The target is the DUF2267 domain-containing protein from Rhodohalobacter mucosus.

Here is its sequence: MGDIMQIKDYYVPVIHSFDFIDSEEETRESIKTVLGVLATSVSEEMVRDFSAQLPDWLDYDALRGENRNTISRIPADCKEVLKEEYGFDDTDAEALMYKVVAITVQNSTGNLGDLILELPDEWEEVFNQSPKRENVEDEPVI

And here is our starting minibinder: MSPEEREELLRRLEKRYRKAERVFEFARRYYKETGNIEALQRAAQKYIEAAIRFKRFKEEIAA

The predicted pose of the binder on its target:
């Protein structure tokens, strides 16, 4: 039963992972910020598909709002927004960004690859690090 | 179209093809860890489509 339906929440895993977030509101807002950066970097159709599998407080309007235009942002941009809006240092902003992406990967369904395809290439490293990395049996490349 | 425009389109198609390949490889690892066959099948489809577009155009400009 421990399926993706029980683990689609973002708030509990984040608040349990980090001490640097000062409040419940800041936790929810910073999660929305990370997902919002992803949402503005892809098409409206992708955002609708992606947000449909998220909790209600992370719906299309929460992530994209009235923005109809895609504005490509890279992970460095996401970290800068987190640092400017919340006062996180670079290490904390990065950790939160990676955690939110890891939760996204764990909870995603069939459209995960489509999402990555629409994002700037720089996000590939972040998504690749979200699955467990302790396995050093990556295939060699000649 | 001009030679310069052909080169630019060829580069764009190759970039898309190579990215689709990397995403397919990610989806394969994701499948091994999660069993998510749908993500793998969709990534494979996107990879095949990108490959066809790139290789078809490459053949056209080689003629």
């Amino acid at each position: 039963m421990g399926d993706i339906m029980q683990i689609k929440d973002y708030y509990v895993p984040v608040i349990h992972s980090f001490d640097f977030i000062d409040s419940e509101e800041e936790t929810r807002e910073s999660i929305k910020t990370v997902l919002g950066v992803l949402a503005t970097s892809v098409s409206e159709e992708m955002v609708r598909d992606f947000s449909a599998q998220l909790p209600d407080w992370l719906d299309y309007d929460a992530l994209r709002g009235e923005n109809r235009n895609t504005i490509s942002r890279i992970p460095a941009d996401c970290k800068e927004v987190l640092k400017e809006e919340y006062g996180f240092d670079d290490t904390d902003a990065e950790a939160l960004m990676y955690k939110v992406v890891a939760i996204t990967v764990q909870n995603s369904t069939g459209n995960l690859g489509d999402l990555i395809l629409e994002l700037p290439d720089e996000w590939e490293e972040v998504f690749n690090q979200s699955p467990k990395r302790e396995n050093v049996e990556d295939e060699p490349v000649i | 179209m001009s030679p310069e425009e052909r080169e630019e389109l060829l580069r764009r198609l190759e970039k898309r093809y190579r990215k689709a390949e990397r995403v397919f490889e990610f989806a394969r690892r994701y499948y091994k860890e999660t069993g998510n066959i749908e993500a793998l099948q969709r990534a494979a489809q996107k990879y095949i489509e990108a490959a066809i577009r790139f290789k078809r155009f490459k053949e056209e400009i080689a003629a």

All the structures and binding changes you'll meet are computed predictions, with nothing measured in the lab.

We begin with three mutations in the binder, K32E, A39N and R42N, and the design ranks lower than the start. On the binder's second helix, A39 and R42 rest against target G110, and R42 also forms a salt bridge with target D114. K32 only grazes the target. The variant can't be placed reliably, so we can only suspect that crowding G110 or losing the bridge matters.

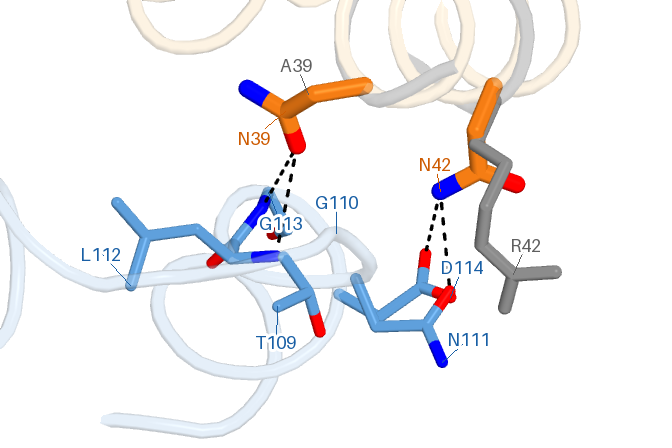
Here are R42N and A39N near target G110 and D114, with old side chains in gray, new ones in orange and target residues in blue. The close-ups each come from a single predicted structure, whose polar contacts are dashed; the description keeps to bonds found in a majority of the models.

Round two tries R16K, K19R and R29K, and computed binding goes down sharply. Every charge is preserved, yet no convincing complex emerges. Consider what binder K19 does in the original: it hydrogen-bonds to the target backbone at I116, L117 and L119, and pairs with the acids D121 and E124. Arginine's broad tip may not fit there, though the hydrogen bonds from binder R16 and R29 are at stake too.

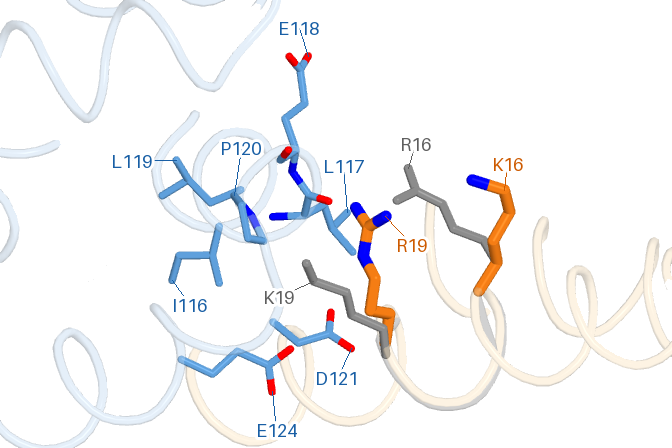
K19R and R16K are shown beside target I116, L117, D121 and E124.

Next come V23I and E38G, and the predicted effect is strongly negative. Binder V23 nestles against target G113, I116 and L117, while binder E38 hardly reaches the target. Isoleucine might overfill that spot, or glycine might loosen the second helix, but there is no dependable new structure to tell us.

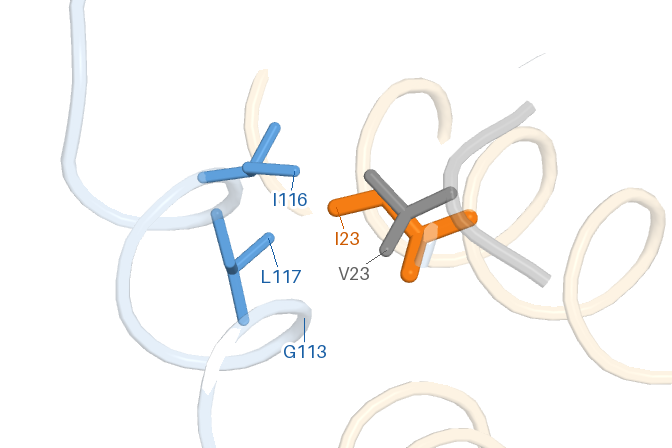
V23I appears with target G113, I116 and L117.

With V23A, F26M and R42N, the modelled interaction gets weaker. The binder sits differently, and none of the three new residues keeps a steady contact. Its V23 and F26 normally cover target L112, I116 and L117 between them, so giving up hydrophobic bulk is a plausible cause.

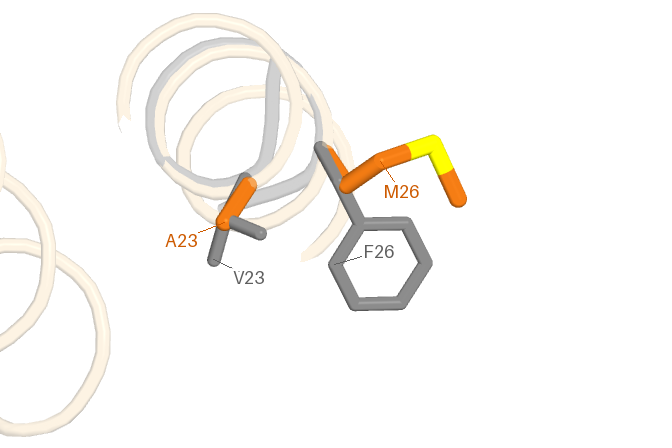
This view shows F26M and V23A on the binder.

What about F24Y and E25R? This pair ranks far lower. Neither original residue has a lasting contact with the target, and the variant's placement is uncertain, so the contacts don't explain this one.

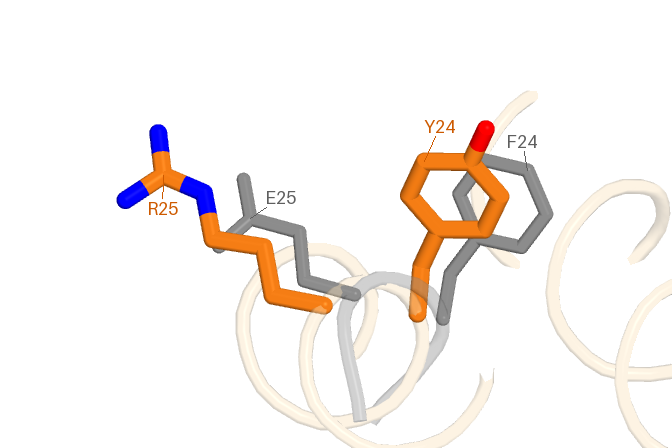
This view shows E25R and F24Y on the binder.

Round six combines K19I, R28I and Y30Q, and is computed to be highly unfavorable. Isoleucine can't supply the salt bridges or hydrogen bonds of binder K19, and glutamine lacks the ring that binder Y30 lays against target V105 and L112. Binder R28 is marginal, so the other two are likelier causes, although we get no trustworthy complex to inspect.

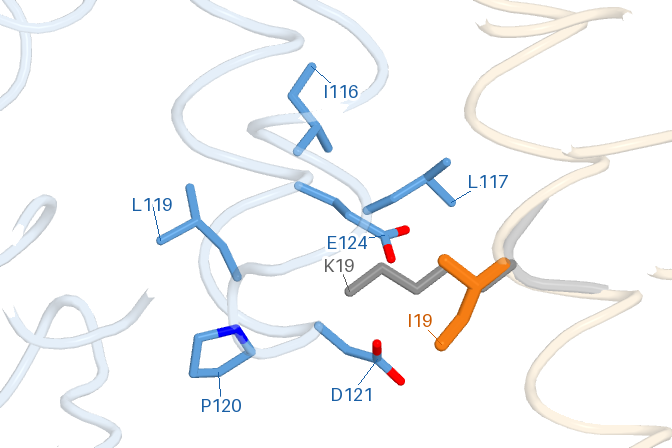
K19I is drawn with target I116, L117, L119, D121 and E124.

Still working from the starting design, we try F26L, A27F and R42N, and computed binding goes up substantially. Binder A27 has no stable contact, but phenylalanine there reaches target L112, G113 and I116. Glycine has no side chain, which probably lets the ring lie close. The smaller L26 leaves that patch to its neighbor and leans on target F127 and N128. At binder position 42, the salt bridge to target D114 becomes a hydrogen bond.

The whole binder shifts, and its Y30 and N36 find new backbone partners in target F127 and S108, respectively. Moving the ring one position along is an attractive explanation, but no mutation is isolated here. All three carry forward in our new incumbent, the best design so far.

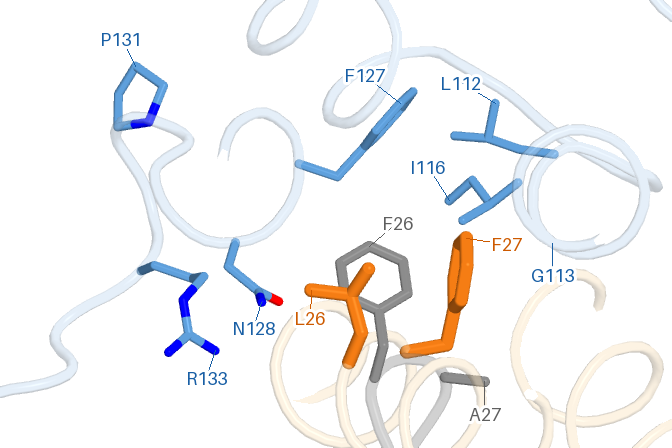
F26L and A27F appear with target L112, G113, I116, F127 and N128.

Onto that we add K15Q, N36R and N42K, and the predicted effect is negative. Binder Q15 loses a faint touch on target D121, and R36, in the binder's loop, keeps the bond to target S108. Binder K42 even gains a salt bridge to target D114 and a hydrogen bond to N111. Nothing in these contacts clearly accounts for the drop.

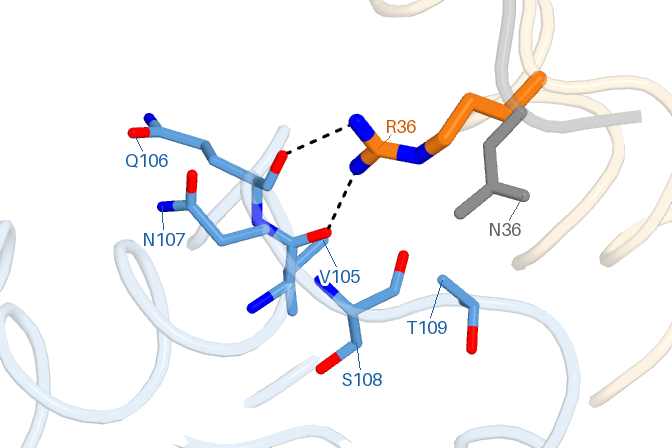
N36R is shown beside the target stretch from V105 to T109.

Round nine brings R22N, F27R and E38K, and the modelled interaction gets much weaker, with no well-defined docking. Binder R22 can no longer form its salt bridge with target E124, the charge beside target G110 flips, and the ring on the hydrophobic patch becomes arginine. Burying a charge there would likely be costly.

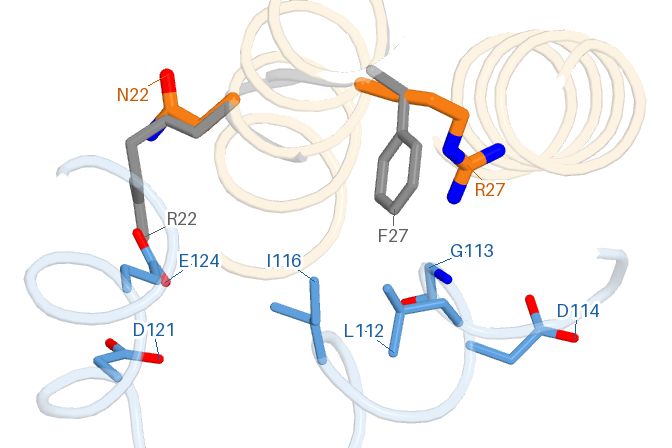
F27R and R22N are drawn with target L112, G113, I116 and E124.

Now take R22L, F27W and E33D. Computed binding falls steeply, and the geometry is again unresolved. Tryptophan may be too large for the spot binder F27 fills. But this also removes the bridge to target E124 and shortens the side chain touching target K132, so we can't blame ring size alone.

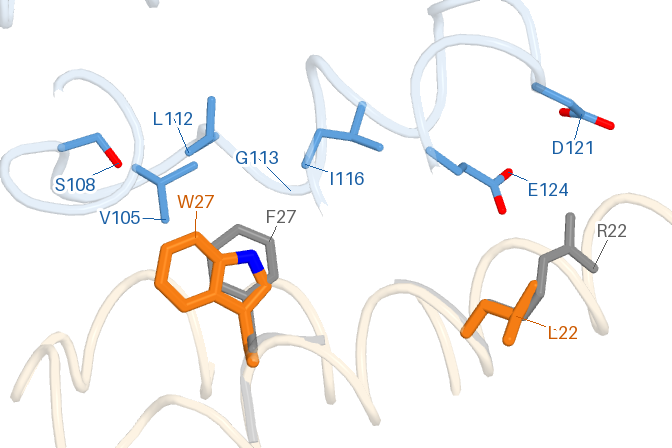
F27W and R22L are drawn with target L112, G113, I116 and E124.

Then we have K15H and K46R, and the design ranks higher. Where binder K15 only brushes target D121, histidine sits against it and makes a hydrogen bond. Binder R46 does what the lysine did, pairing with target D114 and lying along L117. Meanwhile, binder R16 and A39 pick up packing against target L117 and G110, respectively. The gain may come from the histidine or from this snugger seating, and both mutations join the incumbent.

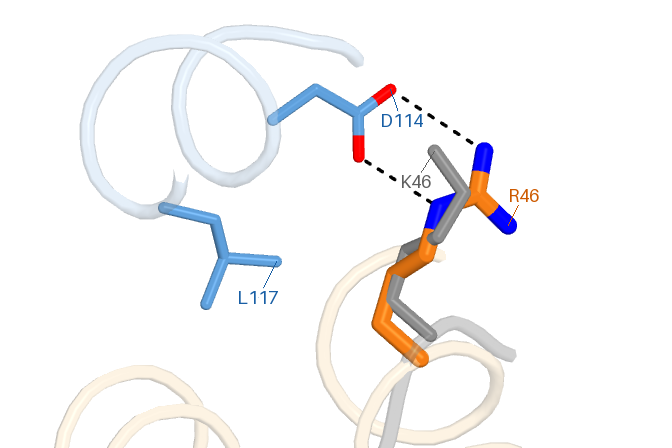
K46R appears with target D114 and L117.

Round twelve tests R29Q and E33Y, and computed binding is essentially unchanged. Binder position 29 loses its hydrogen bond to target N128, while the new tyrosine meets target P131, V136 and E137. Perhaps the two cancel out. We keep the incumbent.

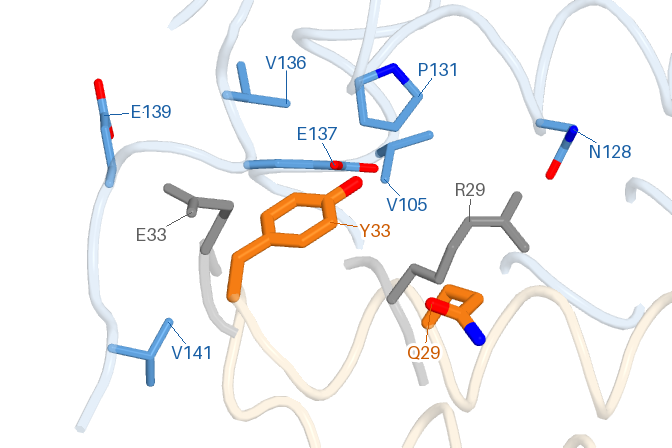
E33Y and R29Q are shown with target N128, P131, V136 and E137.

The pair R16W and A39H is computed to be unfavorable. Tryptophan keeps the contact with target L117, and histidine adds hydrogen bonds to target S108 and G110. However, binder Y30 and N42 lose their bonds to the target backbone. A bigger residue at 39 may win its own contacts at its neighbors' expense.

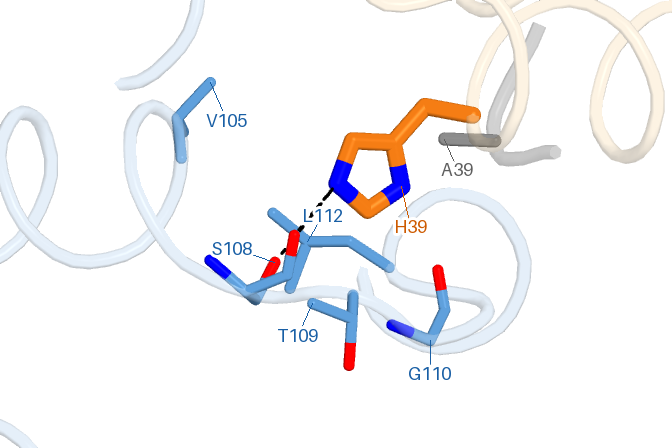
A39H is drawn beside target S108, G110 and L112.

With Y30S and E38Y, computed binding goes down. Binder Y30 touches target V105 and hydrogen-bonds to the backbone of F127; serine does neither, presumably because it is too short. The new Y38 finds no regular partner, and binder A39 comes away from target G110.

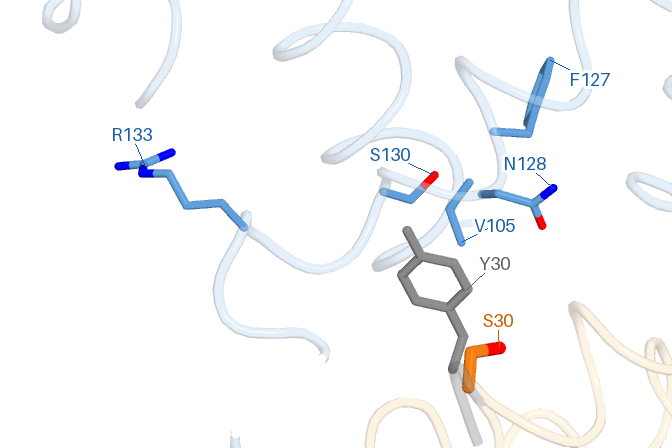
Y30S appears with target V105, F127 and N128.

Round fifteen introduces K19H, R29L and Y30E, and ranks far lower. The binder adopts another orientation, with none of these positions holding on to the target. That fits with removing several anchors together: the bridges to target D121 and E124, the bond to N128 and the ring against V105.

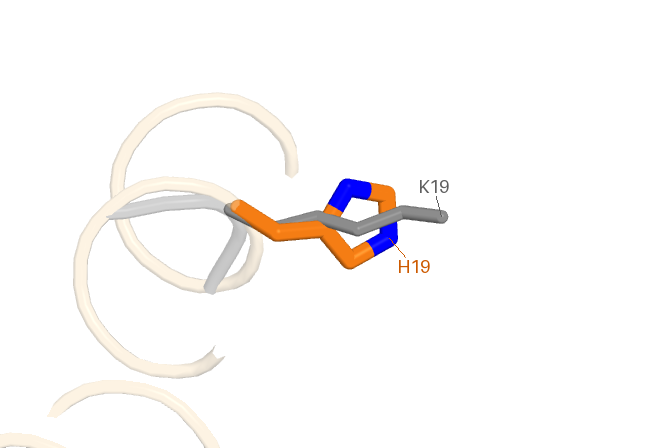
This view shows K19H on the binder.

And K19L, Y30I and K32R? The modelled interaction gets far weaker. Binder L19 still touches target L117, binder I30 still touches target V105, and binder position 32 stays out of contact. What disappears is the salt bridging at 19 and the hydrogen bonding from both 19 and 30, along with the hold of binder A39 and N42 on target G110. Greasy contact seems a poor substitute for those polar interactions.

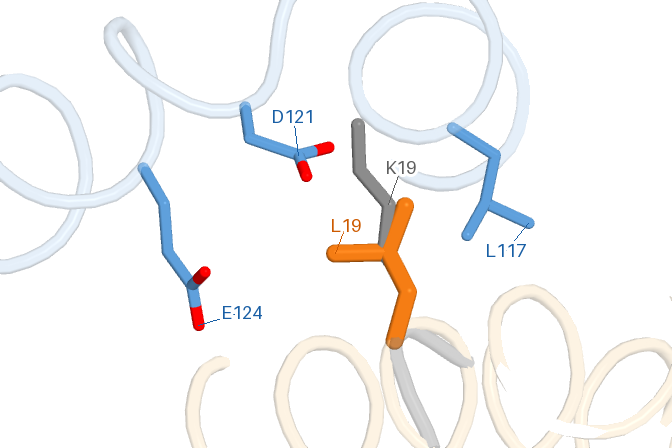
K19L is shown with target L117, D121 and E124.

So the best design overall comes from round eleven. It carries K15H, F26L, A27F, R42N and K46R, ranks far higher than the start, and has a confidently predicted interface.

Here is its sequence: MSPEEREELLRRLEHRYRKAERVFELFRRYYKETGNIEALQNAAQRYIEAAIRFKRFKEEIAA

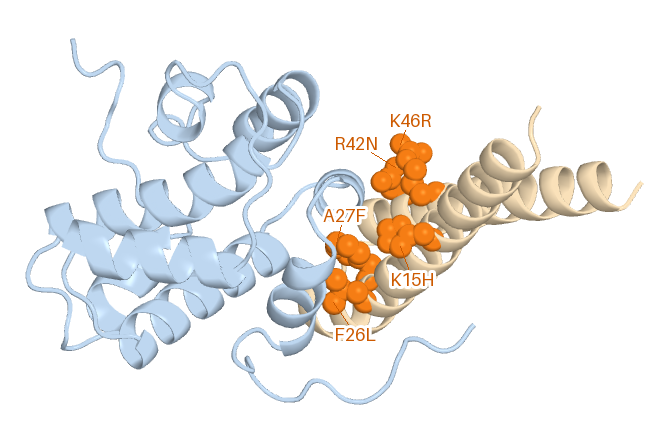
The whole final complex has the target in pale blue, the binder in pale orange and the side chains changed from the start as orange spheres.

What does this target want from a binder? The predictions favor a hydrophobic center on the binder's first helix: valine at 23 and phenylalanine at 27 over target L112, G113, I116 and L117, with leucine at 26 alongside. On one side, they favor lysine at binder position 19, bonding to the target backbone and to D121 and E124, supported by binder H15 and R22. On the other, they favor tyrosine at 30, which offers both a ring and a hydroxyl. On the second helix, the preferred set is a small A39 against target G110, with a polar N42 and a positive R46 facing target D114.

They argue against replacing binder K19, even with arginine, against losing Y30 or the charge at 22, and against extra bulk at 23 and 39 or arginine or tryptophan at 27. Those mutations all come in combinations, so treat each warning as an inference. And whenever a mutation adds a contact, check what the rest of the interface gives up.